Side-chain replacements in a minibinder for an Arcadin 1 domain

A tryptophan marked one end of the binding site on the target, an Arcadin 1 domain-containing protein from Thermoprotei. From there the site ran across strands and loops to a helical surface rich in leucine and valine.

Target sequence: MSGRSVKFRAVVTNISIVDSPWGEKMVKIDLSEEREAPSTMVITSQQSELARELAPVLSQVLRSMPFFGAMSRARLPRLSLYLTEEEWDRLIERPTIGDVMEVEIARGSIKVSKS

Starting binder, 64 residues with two helices: MSPNKREVLQIMDEMIAAYRLYTRIEERAGGDTSARVLAEKYAVFSYVDRKYARAIEILADPNN

The two are predicted to dock like this:
Amino acid sequence: MSGRSVKFRAVVTNISIVDSPWGEKMVKIDLSEEREAPSTMVITSQQSELARELAPVLSQVLRSMPFFGAMSRARLPRLSLYLTEEEWDRLIERPTIGDVMEVEIARGSIKVSKS
Amino acid sequence: MSPNKREVLQIMDEMIAAYRLYTRIEERAGGDTSARVLAEKYAVFSYVDRKYARAIEILADPNN
């Protein structure tokens, strides 16, 4: 009843600078659910000799880059936030790529908190 | 070595070099998370993402 809410966890998978229609620059923060990348699975299943040889090496290269390791996974979009540069700079705790966030949507509120 | 294999290996080298740049940006930033520093990091992340996407495209082609 009145206590119902939707909760989900998502990872900050992208933070980018984008242009608004008004000519201002904005910070776009994408919260996504990470999954095994379909293209990675397709490469393995397609049995190309090149893919069989090099896909494991490419995966190892990504794993050596902690903040970039998520690139090998499909990203299911869950929430995108757009802040002006001024609004971003005013945040006390700014999100970073790789942060796991809990999102709660209820009547009258949307809460995003770092897990 | 095939041209496609050479390209993927070169892409991996480029990704590693870009990661080294990212770590230098982190070091110079000293904990600064302002929009200015974010833009520098984003440029490197975007570059690595594009390189990875190209490598996946090559590997996904069953004719390679």
């Amino acid at each position: 009843m009145s206590g119902r809410s939707v909760k989900f966890r998502a990872v900050v998978t992208n933070i980018s600078i984008v242009d608004s229609p008004w000519g201002e620059k904005m910070v776009k923060i994408d919260l996504s659910e990470e999954r095994e990348a379909p293209s990675t699975m397709v490469i393995t299943s397609q049995q190309s000799e090149l893919a069989r040889e090099l896909a494991p090496v490419l995966s190892q290269v990504l794993r050596s880059m902690p903040f970039f390791g998520a690139m090998s996974r499909a990203r299911l979009p869950r929430l995108s936030l757009y802040l002006t540069e001024e609004e971003w700079d005013r945040l006390i705790e700014r999100p970073t790529i790789g942060d796991v966030m809990e999102v709660e949507i209820a009547r009258g509120s949307i809460k995003v908190s770092k897990s | 070595m095939s041209p496609n294999k050479r390209e993927v290996l070169q892409i991996m080298d480029e990704m590693i070099a870009a990661y080294r740049l990212y770590t230098r940006i982190e070091e110079r930033a000293g904990g600064d998370t302002s929009a200015r520093v974010l833009a520098e990091k984003y440029a490197v992340f975007s570059y690595v993402d594009r390189k990875y996407a190209r490598a996946i495209e090559i590997l996904a082609d069953p004719n390679n």

All structures and binding outcomes here came from prediction, and none from measurement. Each variant was made from, and compared with, the best design so far, called the incumbent. Replacements always refer to the binder.

The first variant combined Y42V and Y52F in the second helix, where Y42 lay against target S16 and Y52 against target L58 and L62. Predicted binding was essentially unchanged, and the start remained the incumbent. Both positions kept those contacts, with V42 adding target I17 and F52 adding S72, so neither hydroxyl seemed essential.

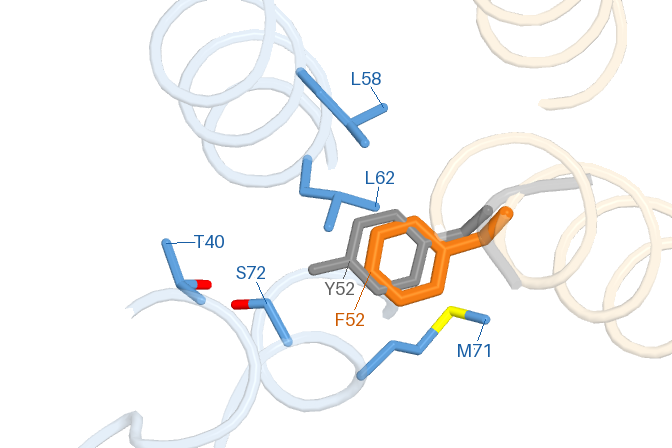
Y52F near target L58, L62 and S72, with the old side chain gray, the new one orange and target residues blue. In every panel, a dashed line is a polar contact in that particular model; only those that persist from model to model count as bonds in the text.

K5L and I16K altered the first helix. K5 had touched target L50 and formed a salt bridge with E53, while I16 met target V61. The calculation disfavored the pair. No reliable bound structure emerged, so a lost salt bridge or a charge on a nonpolar patch remained only possible explanations.

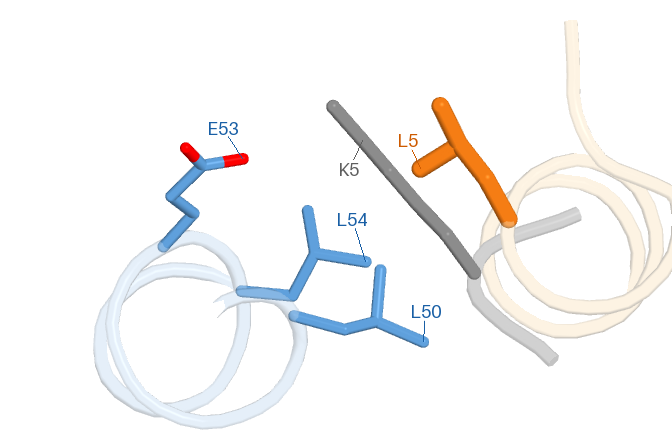
K5L beside target L50, E53 and L54.

M12I and M15R replaced methionines that rested on target L58, with M12 also reaching V57. Predicted affinity decreased. The binder could not be placed with confidence, although a branched side chain and a charged one might well fit this greasy surface less readily than flexible methionines.

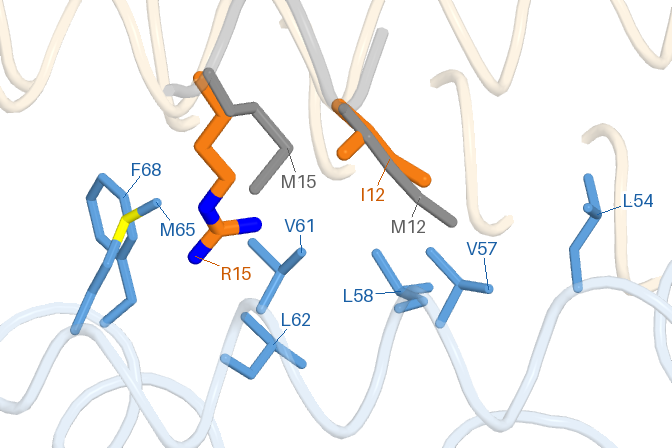
M12I and M15R among target V57, L58 and V61.

Next came N4D, at a position grazing target L50, and Y42F, over target S16. Predicted binding stayed about level, and neither was kept. The contacts persisted, again suggesting that the Y42 hydroxyl contributed little.

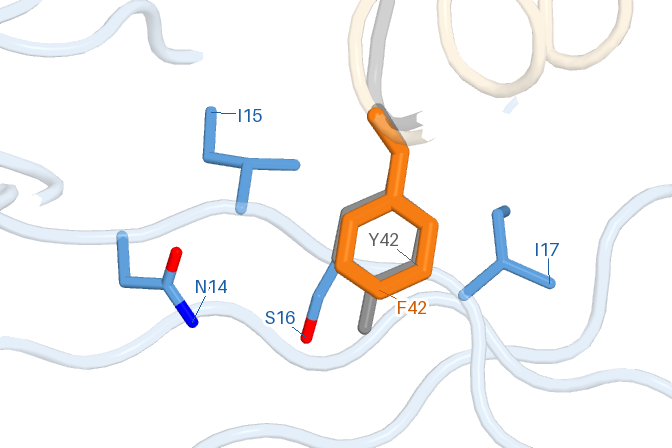
Y42F along target N14, I15, S16 and I17.

Y19S and Y42S shortened two tyrosines, the first lying on target M65, P66 and F68, the second on S16. Predicted binding improved, making this the incumbent. S19 retained only M65, but S42 hydrogen-bonded to target N14 and the I15 backbone while nestling against I15 and I97. A short polar side chain probably suited that strand, though the two effects were not separated.

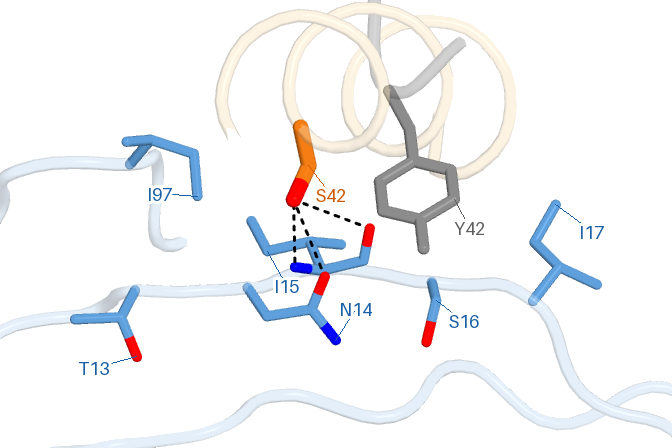
Y42S with target N14, I15, S16 and I97.

K5N and D49K changed two salt-bridging residues: K5 paired with target E53, and D49 with target R75 while also bonding to the S72 backbone. The result was computed to be strongly unfavorable. N5 merely touched target L50, and K49 lay on M71. Losing the charge pairs was a plausible cause.

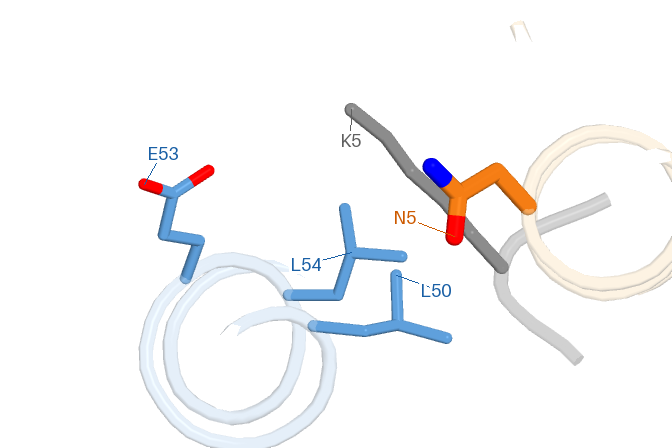
K5N near target L50 and E53.

In the variant with F45I and I58W, the old phenylalanine had contacted target F67, A70, M71 and I97, while I58 had only brushed L50. Predicted affinity hardly moved, and the incumbent stood. I45 kept all but A70, and W58 stayed peripheral, suggesting that position 45 could manage without a ring.

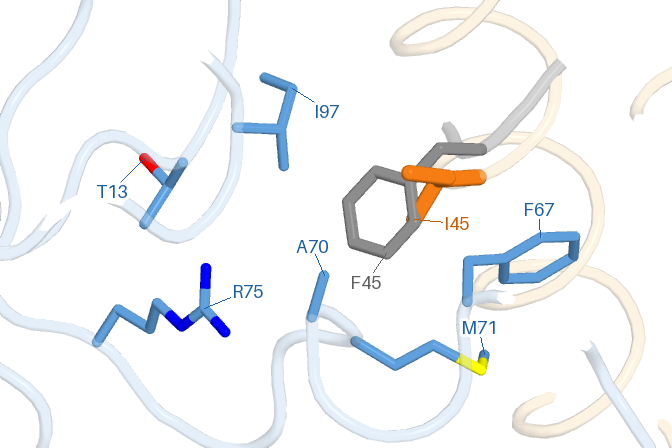
F45I among target F67, A70, M71 and I97.

S19Y restored tyrosine where serine touched target M65, and L38M replaced a leucine lying against target I15, W88 and T96. The calculation favored this pair, and both were carried forward. Y19 reached target F68 as well as M65, while M38 lay on I15 and W88. Broader coverage by the ring or methionine's flexibility could have helped.

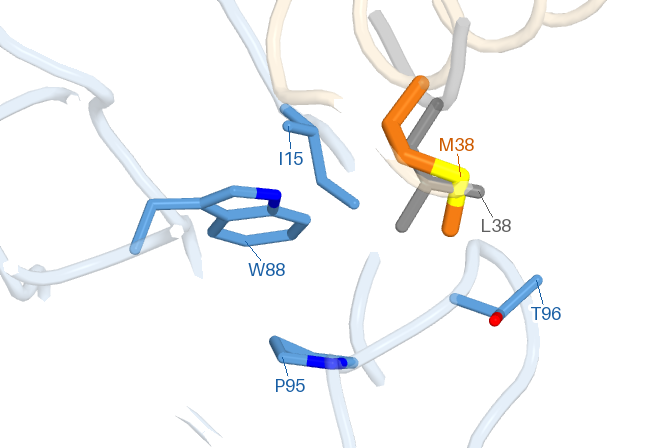
L38M beside target I15, W88 and T96.

F45R was paired with N64Y. F45 now sat on target F68, M71 and I97, and the terminal N64 skimmed S48 and L50. Predicted binding was reduced. R45 bonded to the target F67 backbone but left the former packing partners and approached the positive R75, a likely source of repulsion. Y64 found no lasting contact.

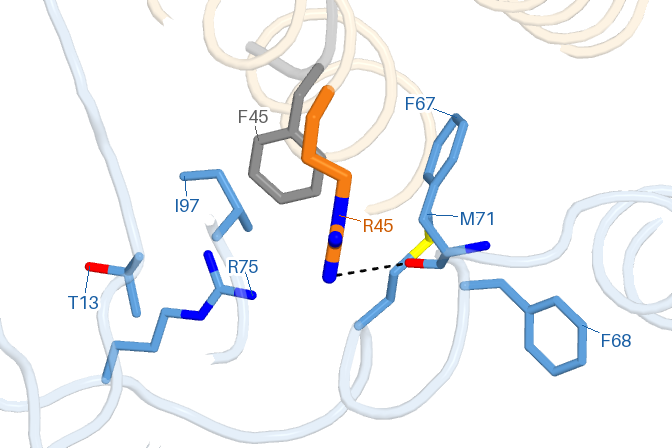
F45R with target F67, F68, M71 and R75.

M15R returned alongside A39I, replacing side chains that rested on target L58 and on S16 and I17, respectively. Predicted affinity decreased sharply. R15 left L58 for target F68, bonding to its backbone, and I39 added target I15. Binder M12 and I16 lost their contacts with V57 and V61, so disturbed packing along the first helix may have been responsible.

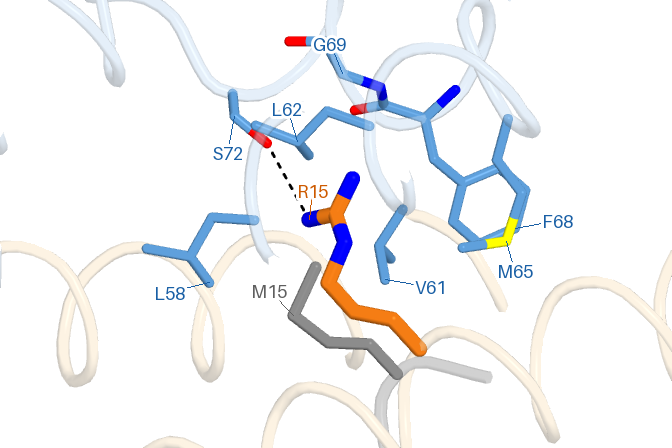
M15R near target L58, V61 and F68.

Y19D and A35F changed a tyrosine on target M65 and F68 and an alanine on target V27 and W88. The combination was computed to be unfavorable. D19 stayed against the nonpolar patch, F35 met target I17, V27 and E85 and made a backbone bond to D89, and binder S42 lost its bond to N14. Either a poorly solvated charge or crowding by the new ring could explain the outcome.

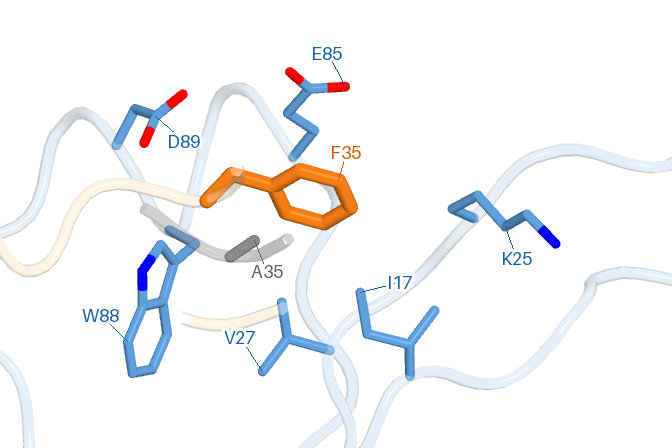
A35F among target I17, V27, E85 and W88.

F45Y and D49R followed. F45 lay on target F68, M71 and I97, whereas D49 had no stable partner in this incumbent. Predicted affinity increased, and the variant became the incumbent. Y45 preserved the packing, while R49 hydrogen-bonded to the backbone of target M71 and R73 and lay along M71 and R75. Those bonds may have outweighed the nearby like charge of R75.

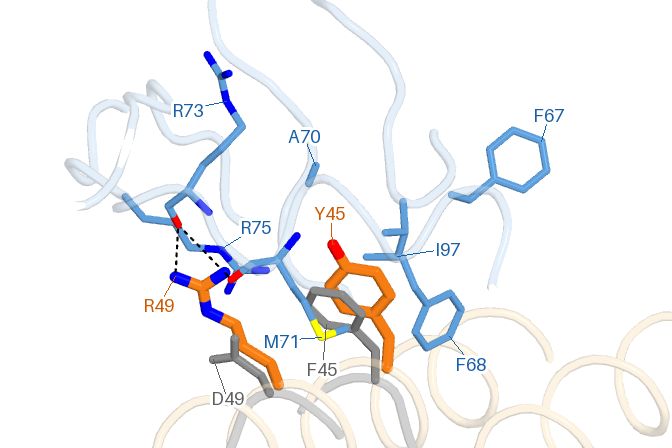
F45Y and D49R with target F68, M71, R73 and R75.

Y52Q removed a ring spanning target L58, L62, M71 and S72, and D61N altered a residue in glancing contact with S48. The calculation disfavored them. Q52 held only L62 and S72, binder I56 lost target L58, and N61 remained marginal. Thinner packing was a tentative explanation at best.

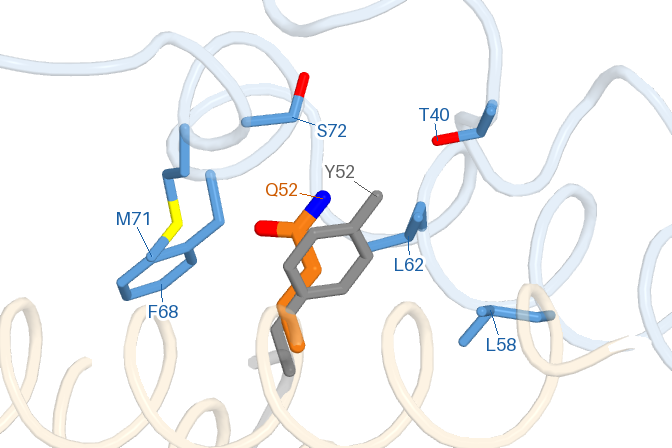
Y52Q beside target L58, L62, M71 and S72.

S42N and R49Q put amides in place of the serine bonded to target N14 and I15 and the arginine bonded to M71 and R73. Predicted binding was greatly reduced. N42 kept the I15 backbone bond but lost N14, and Q49 simply leaned on M71. A new bond from binder Y45 to target R75 apparently could not compensate.

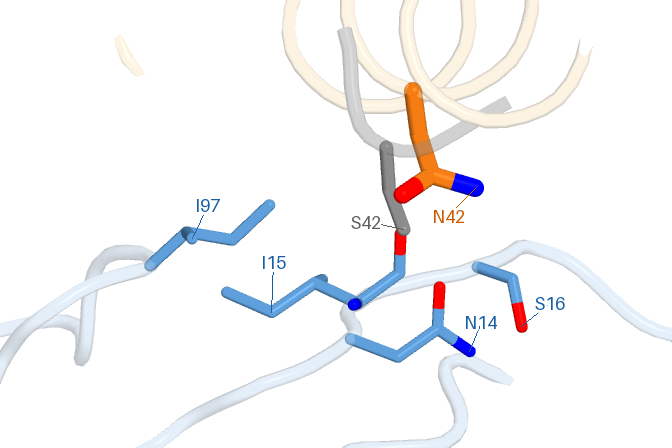
S42N near target N14, I15 and I97.

Y45I and Y52N replaced the rings on target F68, M71 and I97 and on L58, L62, M71 and S72. Predicted binding was roughly unchanged, so the incumbent stayed. I45 touched target F67 and I97, and N52 only L62. The contacts did not explain why this was tolerated when the Y52Q variant was not.

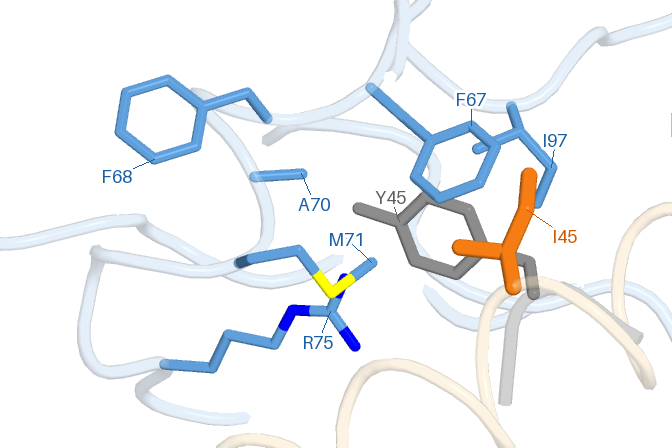
Y45I among target F67, F68, M71 and I97.

K5I came with I58W. K5 had packed against target L50 and paired with E53, while I58 scarcely reached L50. The calculation strongly disfavored the variant. I5 kept only L50, W58 had no consistent partner, and binder L59 lost L50. Since I58W had been tolerated in another pairing, the missing salt bridge was the likelier cause.

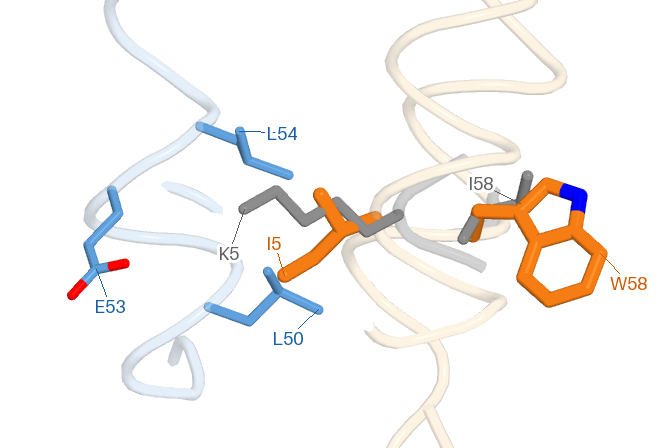
K5I and I58W with target L50, E53 and L54.

V48I and R49L changed a valine on target F68 and M71 and the arginine bonded to the M71 and R73 backbone. Predicted affinity decreased. Both new side chains touched only M71, and leucine's inability to supply arginine's hydrogen bonds probably contributed.

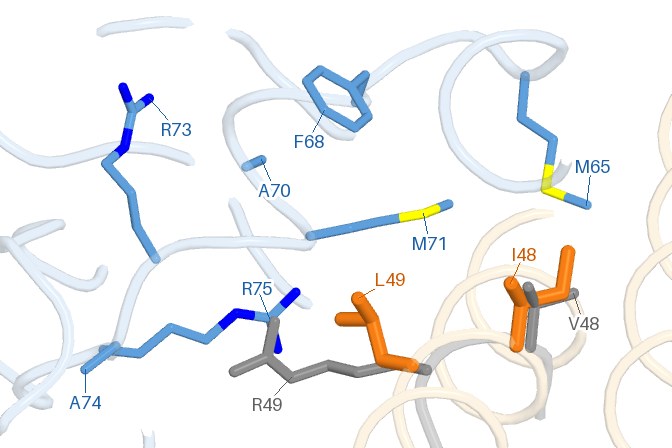
V48I and R49L near target F68, M71, R73 and R75.

The best design overall carried L38M, Y42S, F45Y and D49R, with tyrosine back at position 19. Its predicted binding was much improved over the start, and its interface was modelled with confidence.

Final sequence: MSPNKREVLQIMDEMIAAYRLYTRIEERAGGDTSARVMAEKSAVYSYVRRKYARAIEILADPNN

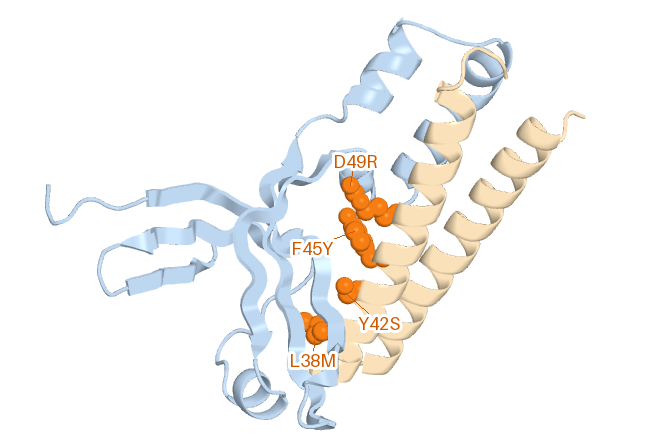
The final complex, with the target pale blue, the binder pale orange and side chains that differ from the start as orange spheres.

Against this target, the predictions favored a broad nonpolar face with a few well-placed polar groups. Binder V8, M12, M15, I16, I56 and L59 covered the target's helical leucines and valines, Y19 and Y22 met F68, and A35 and M38 rested on W88. The preferred polar residues were lysine at 5, opposite target E53, a small serine at 42, bonded to N14 and I15, and arginine at 49, reaching the backbone of M71 and R73. Positions 45 and 52 held tyrosines but did not strictly require rings.

The calculation disfavored variants that gave up K5 or R49, put charge at 15, 16, 19 or 45, or added bulk at 35 or 39. Because replacements always came in pairs, these preferences remained inferences, best supported where they recurred, as with keeping the lysine that faced target E53.